Student: The target is a PIN domain nuclease from an Acidobacteriota bacterium: MNLLLDTSPFLWYITGSVVLPERVVEAIRAPNNDVALSVVSLREILMKHRLGRLHLPEEPGIYIPQQRERHQIAPLGLHEGALTHLAKLPALHVDPFDRLLICQAIEHNLTIVTADQSIQRYPVKTFWAKAL

The starting binder is a nanobody, numbered sequentially along its chain: EVQLAESGGGLVEPGGSLRLSCAASGRTISTDILGWGRQAPGKQRELVATIYTSGDTDYVDSVKGRFTISRDNAKNTVYLQMNSLKPEDTAVYYCNARRFGPNGRILRSWGQGTQVTVSS

In silico complex, binder last:
């Protein structure tokens, strides 16, 4: 699988949070899977940290890229080809970070790792472990 | 684009030491995540040591405290110092380079391998 991590799954993964289901951890660690984090998610993290809504052990502009590399998670840039999908997305929800992430997943044929049921309503592949 | 050439394998007695080298050519590897994998007869290849661009390292439990990965970016080379070798360490050892590619992909290169045999 070619996985694109939503912001919360990425943060849960690098901190070892029990909120992240074991099957999701296994998928992220699988040697045949490529796992990516969008620059859109980095922008969201920087914003939340500046607003005092997210606490990190170090400056996020340094910490997040280091943790991404340490966990062998590839960076995903945002380019014009992905953005053209915005005009075609249904107006199902208002989160601008999620809409950009969905566009990148469509453009690059990626599977979004997310617990967010509202993303599943879009024409995009999603992955989350079913309840045991 | 990167070619990886391992050397330093051989026959060694239990408790002995070897130093493996991997010379890279075709491009610099200073921005790569580097590692060593091994494949014992009849087994799957496993990555046993990793060194990140930061200099941080990771090891599998079976080699922790015995093996040390290091890099010399000026020589475009990665090393594996193997101490307190056991018969279970007998394998072909492969150098590995990982680079982040376009569109969220990871580009992986492996060397040809060097044989390490630990026996009396």
């Amino acid at each position: 699988m070619n996985l694109l991590l939503d912001t919360s799954p990425f943060l849960w993964y690098i901190t070892g949070s029990v909120v992240l289901p074991e099957r999701v951890v296994e998928a992220i660690r699988a040697p045949n899977n490529d796992v990516a984090l969008s620059v859109v998610s980095l922008r969201e993290i920087l914003m939340k940290h500046r607003l005092g809504r997210l606490h990190l052990p170090e400056e996020p502009g340094i910490y997040i890229p280091q943790q991404r590399e340490r966990h062998q998670i590839a960076p995903l840039g945002l380019h014009e080809g992905a953005l053209t999908h915005l005009a075609k997305l249904p107006a199902l929800h208002v989160d601008p970070f999620d809409r950009l992430l969905i566009c990148q997943a469509i453009e690059h044929n990626l599977t979004i790792v997310t617990a967010d049921q509202s993303i599943q309503r879009y024409p995009v592949k999603t992955f989350w472990a079913k309840a045991l | 684009e990167v070619q990886l050439a391992e050397s330093g394998g051989g026959l060694v007695e239990p408790g002995g030491s070897l130093r493996l080298s991997c010379a890279a050519s075709g491009r610099t590897i200073s921005t790569d995540i580097l590692g060593w994998g091994r494949q014992a007869p009849g087994k799957q290849r496993e990555l046993v040591a990793t060194i990140y661009t930061s200099g941080d390292t990771d090891y599998v439990d079976s080699v922790k405290g015995r093996f040390t990965i290091s890099r010399d970016n000026a020589k475009n080379t990665v090393y594996l110092q193997m101490n307190s070798l056991k018969p279970e360490d007998t394998a072909v050892y492969y150098c590995n380079a990982r680079r982040f590619g376009p569109n969220g992909r990871i580009l992986r290169s492996w060397g040809q391998g060097t044989q390490v045999t630990v026996s009396s």

How does it sit on the target?

Tutor: Every structure and binding effect here is computed, not measured. In the nanobody's CDR2 loop, Tyr52, Asp56 and Asp58 meet Arg70 on a target helix, while Thr53 hydrogen-bonds to neighbouring Glu69. In CDR3, Phe100 lies against target Glu69 and the stretch from Gln72 to Pro75, and Arg98 hydrogen-bonds to Gln72. Binder Asn103 and Arg105 reach target His108 and Asn2 respectively, while Ile106 and Arg108 hold Asp34 on a target strand.

Student: The first step mutates the binder with Phe100Leu and Gly104Val. Is it a weaker or stronger partner?

Tutor: Much weaker, the prediction suggests, so the starting design remains the parent, our best so far. Phe100 spreads its ring across the target, and Gly104 just grazes the strands around target Ala36 and Pro75. The variant has no reliable placement. Leucine may cover less surface, or valine may crowd the strands.

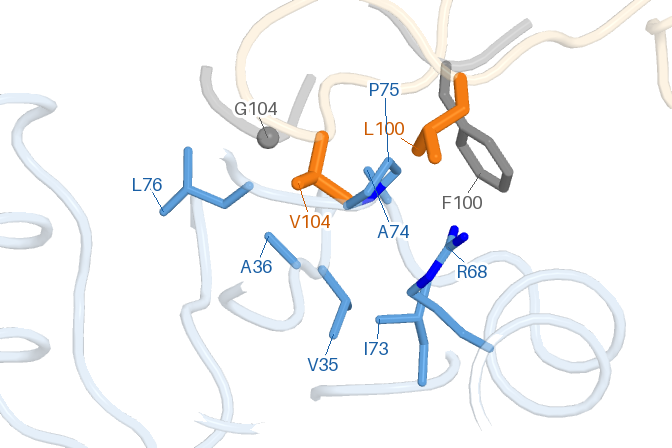
Phe100Leu and Gly104Val are overlaid on the parent's pose, with old side chains gray, new ones orange, and target residues, including Ala36, Ile73 and Pro75, blue. The close-ups each come from a single predicted structure, whose polar contacts are dashed; the discussion ignores those that don't recur across predictions.

Student: Compare Tyr52Gln plus Thr53Asn with the parent. Which binds more tightly?

Tutor: The parent, by a wide predicted margin. Its Tyr52 rests on target Arg70 and hydrogen-bonds to that residue's backbone, while Thr53 bonds to Glu69. Both new amides can form hydrogen bonds, yet no convincing complex emerges, so polarity alone seems insufficient against this helix.

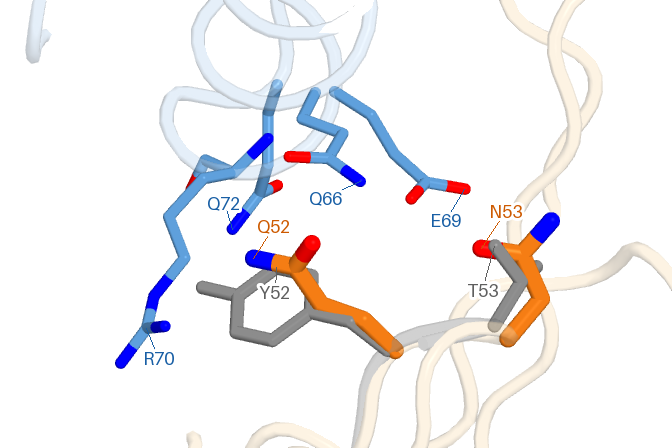
Tyr52Gln and Thr53Asn are overlaid on the parent's pose beside target Glu69 and Arg70.

Student: Is binding preserved with Ile33Lys and Arg108Thr?

Tutor: No, predicted binding drops sharply. Ile33, in CDR1, only brushes target Glu69 and Gln72, whereas Arg108 forms a salt bridge with Asp34. The variant's position is uncertain, but threonine cannot supply that charge, and a long lysine may fit poorly even near a glutamate.

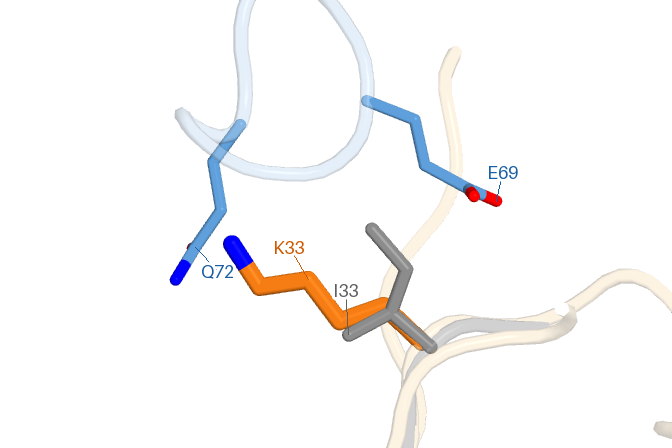
Ile33Lys is overlaid on the parent's pose near target Glu69 and Gln72.

Student: Does Phe100Asn with Ile106Ala represent an improvement?

Tutor: No, a large computed regression. Asparagine replaces the broad ring over target Ile73 and Pro75 with a small polar group. Alanine could keep Ile106's backbone hydrogen bond to target Asp34, but offers less to nestle against it. Lost packing is plausible, though there is no trustworthy pose to inspect.

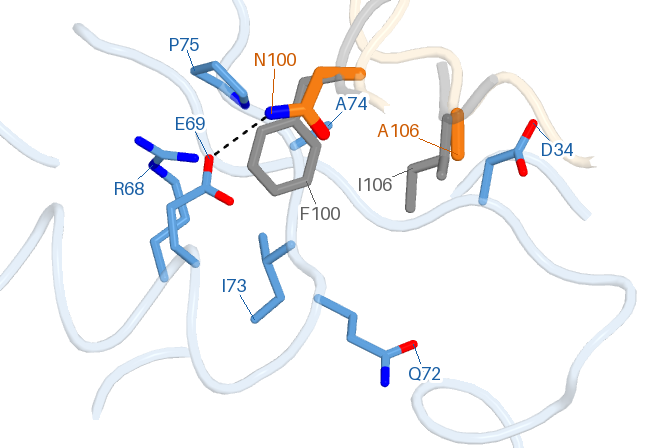
Phe100Asn and Ile106Ala appear with target Asp34, Ile73 and Pro75.

Student: Do Tyr52Asp and Arg105Thr make a weaker or stronger partner?

Tutor: Far weaker, as modelled. In the parent, Tyr52 leans on target Arg70 and Arg105 on target Asn2. Aspartate might seem a natural match for arginine, but the variant finds no clear binding mode. Both replacements are shorter, and another acid near binder Asp56 and Asp58 may be unwelcome.

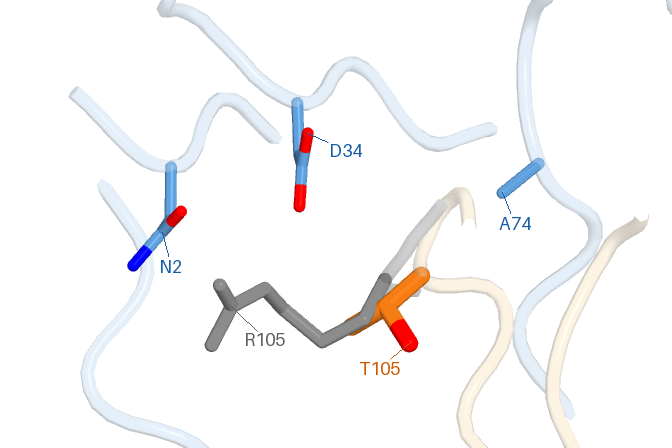
Arg105Thr is overlaid on the parent's pose near target Asn2, Asp34 and Ala74.

Student: Which binds more tightly, the parent or the variant with Gly104Trp and Ile106Pro?

Tutor: The parent is predicted to, by far. Tryptophan puts great bulk where glycine skims the target strands. Proline restricts the backbone and lacks an amide hydrogen, which could disturb position 106's bond to target Asp34. Without a dependable pose, either explanation remains an inference.

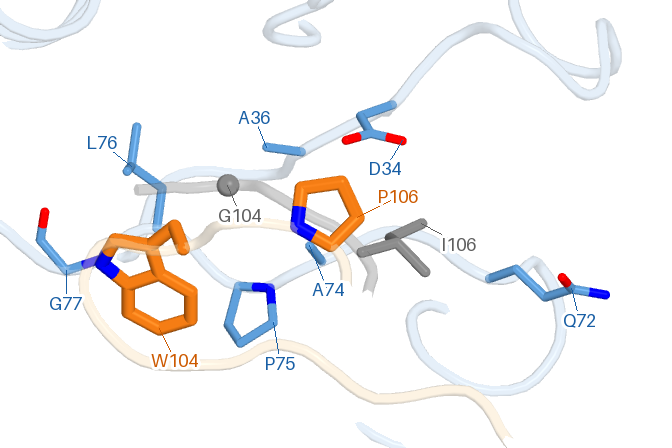
Gly104Trp and Ile106Pro are overlaid on the parent's pose by target Asp34, Ala36 and Leu76.

Student: Does binding survive Gly104Met with Ile106Phe?

Tutor: No, it is expected to be greatly reduced. Phenylalanine, unlike proline, keeps an ordinary backbone for bonding to target Asp34, yet this complex is also poorly defined. I suspect there is little room beside Gly104, although each replacement has come with a second mutation.

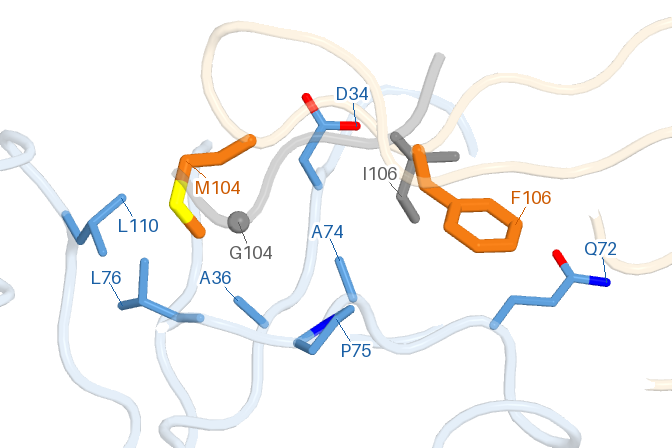
Gly104Met and Ile106Phe appear with target Asp34, Ala36 and Pro75.

Student: Are Asp56His and Arg105Phe an improvement?

Tutor: No, the prediction is much worse. Histidine gives up the negative charge that pairs Asp56 with target Arg70, and phenylalanine puts a rigid, nonpolar ring where Arg105 meets target Asn2. Either could explain why the variant cannot be placed with confidence.

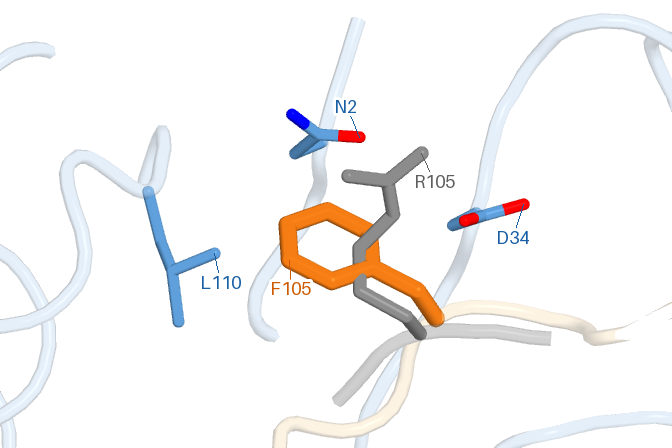
Arg105Phe is overlaid on the parent's pose near target Asn2, Asp34 and Leu110.

Student: Is the variant with Tyr52Phe and Arg98Lys a weaker or stronger partner?

Tutor: Stronger, by prediction, and it becomes the parent. Phe52 loses tyrosine's hydrogen bond to the target backbone but lies against both Glu69 and Arg70, whose side-chain carbons may suit a plain ring. Lys98 retains the hydrogen bond to target Gln72. The pair gains even though Asp56's salt bridge disappears, and neither mutation can take sole credit.

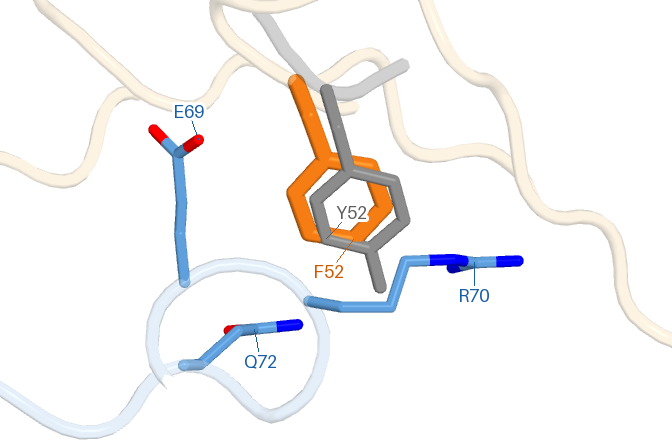
Tyr52Phe appears beside target Glu69, Arg70 and Gln72.

Student: Compare Ile33Val plus Asp58Glu with this parent. Which holds the target better?

Tutor: The parent has the better computed binding. Valine keeps a faint touch on target Gln72 but no longer reaches Glu69. Glu58 packs and forms a salt bridge with target Arg70, just as Asp58 does. Such similar contacts do not really explain the decline.

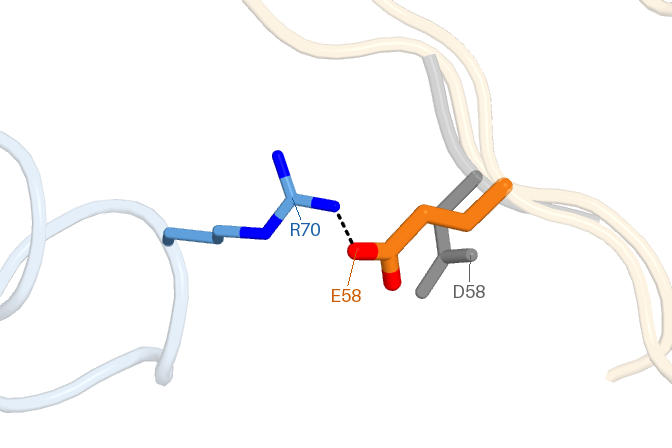
Asp58Glu appears beside target Arg70.

Student: Is binding preserved with Gly101Glu and Pro102Gly?

Tutor: Preserved and improved in the model, so both carry forward. Position 101 has no lasting target contact before or after, and Gly102 gains only a glancing one with target Leu76. Meanwhile, binder Asp58 loses its salt bridge, Phe100 its packing on Glu69, and Asn103 its packing on target His108. The contacts leave the gain unexplained; perhaps exchanging rigid proline for glycine lets CDR3 relax.

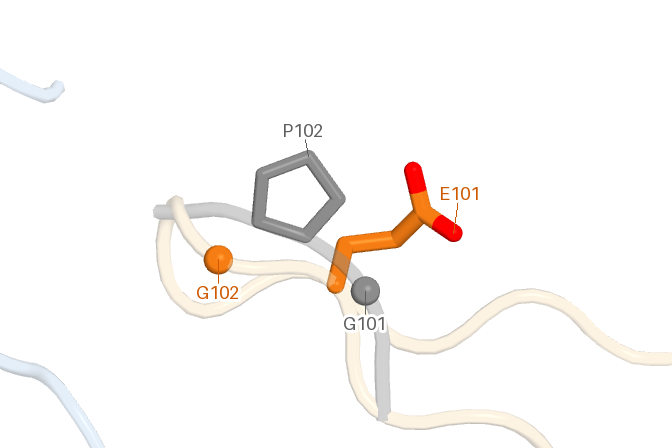
Gly101Glu and Pro102Gly are shown with no target residue close enough to draw.

Student: Does the step with Phe52Leu and Phe100Ile improve binding?

Tutor: No, it is a severe predicted setback. The parent's rings cover target Glu69 and Arg70, and Gln72 through Pro75, respectively. Both replacements are hydrophobic, yet no credible pose results, suggesting that a broad, flat shape matters at one or both sites.

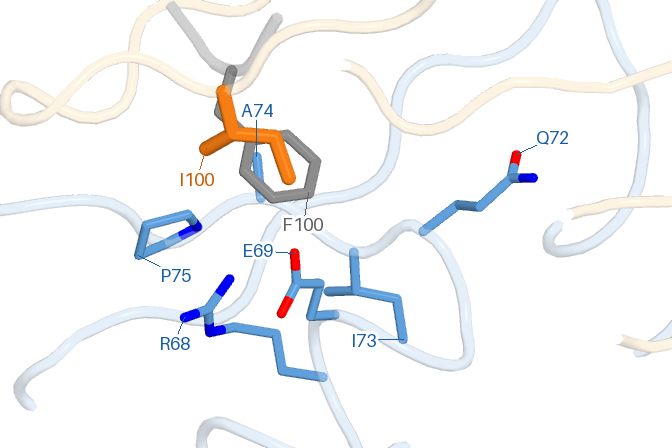
Phe100Ile appears with target Gln72, Ile73, Ala74 and Pro75.

Student: What about Ser54Tyr with Ile106Thr: weaker or stronger?

Tutor: Stronger, the calculation indicates, giving a new parent. Serine hardly reaches target Glu69, whereas Tyr54 lies against Gln66 and Glu69 and hydrogen-bonds to Gln66's backbone. Thr106 keeps the backbone bond to target Asp34 but loses the packing there. Binder Arg105 now contacts Asp34, and Asp58's salt bridge and Phe100's contact with Glu69 return. Wider coverage of the helix plausibly contributes.

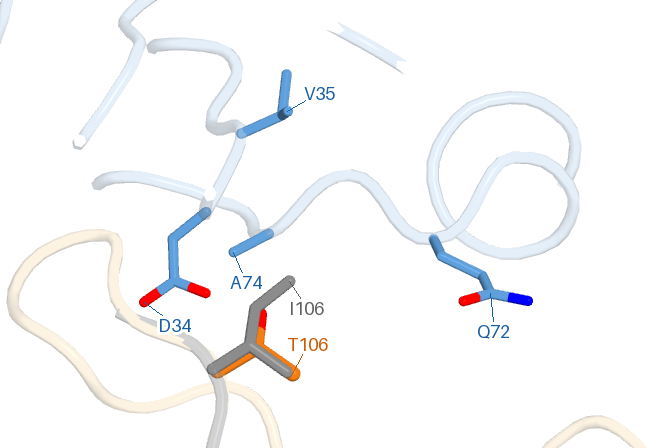
Ile106Thr appears with target Asp34, Val35, Gln72 and Ala74.

Student: Set Tyr54Phe plus Thr106His against that parent. Which binds more tightly?

Tutor: The variant is predicted to, and it takes over as parent. Phe54 gives up the hydrogen bond but touches target Arg70 as well as Gln66 and Glu69. His106 keeps the backbone bond to Asp34, rests against Asp34 and Val35, and adds a hydrogen bond to Val35's backbone. A polar ring may suit this strand by offering both surface and bonding. Binder Arg108 also gains a bond to target Pro31's backbone, while Arg105 leaves Asp34.

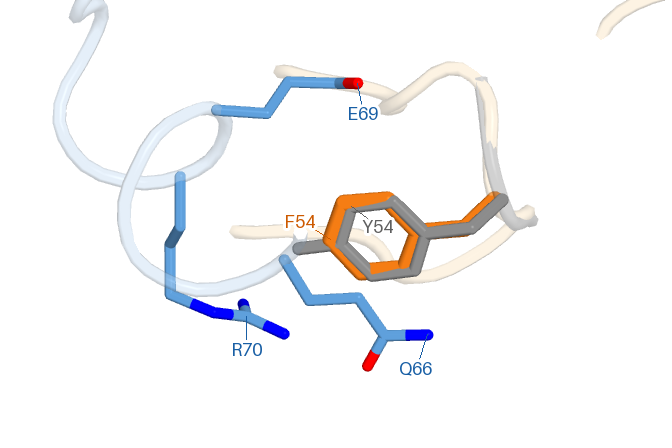
Tyr54Phe appears beside target Gln66, Glu69 and Arg70.

Student: Is binding preserved with Phe52Met and Arg108His?

Tutor: No, modelled binding is reduced. Methionine still covers target Glu69 and Arg70. Binder His108, however, makes no stable contact, where arginine forms a salt bridge with Asp34 and bonds to the backbones of Pro31 and Asn33. The shorter, mostly neutral histidine is the likelier cause, though this step does not isolate it.

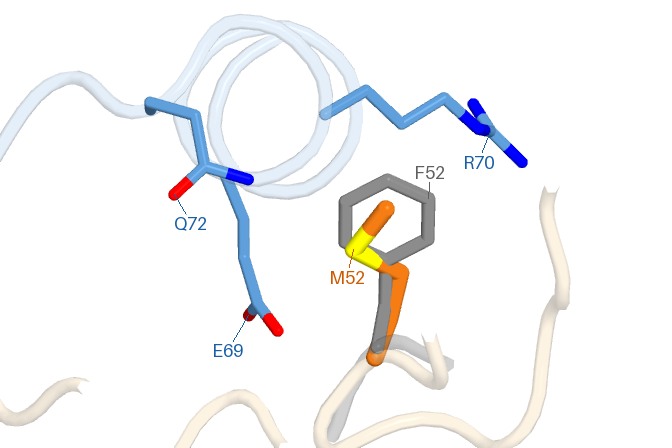
Phe52Met appears beside target Glu69, Arg70 and Gln72.

Student: Which design is best overall?

Tutor: The one carrying Tyr52Phe, Ser54Phe, Arg98Lys, Gly101Glu, Pro102Gly and Ile106His relative to the start. Its predicted binding is far better, and its interface is confidently modelled. Its sequence is: EVQLAESGGGLVEPGGSLRLSCAASGRTISTDILGWGRQAPGKQRELVATIFTFGDTDYVDSVKGRFTISRDNAKNTVYLQMNSLKPEDTAVYYCNAKRFEGNGRHLRSWGQGTQVTVSS

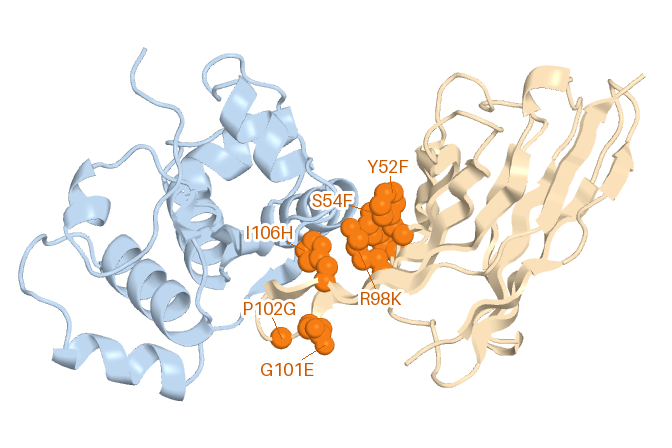
The whole final complex shows the target in pale blue and the binder in pale orange, with side chains that differ from the start as orange spheres.

Student: So what does this target want from a binder?

Tutor: The predictions favor phenylalanines at binder positions 52 and 54, against the target helix bearing Gln66, Glu69 and Arg70, and at 100, over Gln72 through Pro75. Around them, they favor Thr53 bonding to Glu69, Lys98 bonding to Gln72, and an acid near Arg70. Asp56 supplies that salt bridge in the final model, though it and Asp58 each come and go. Near target Asp34, they favor a polar ring at 106 that keeps the backbone bond, and a long, positive arginine at 108. Glu101 and Gly102 may help through loop shape.

Because the mutations come in pairs, individual roles remain inferences. Still, the predictions argue against enlarging Gly104, removing the rings at 52 or 100, or replacing the arginines at 105 and 108.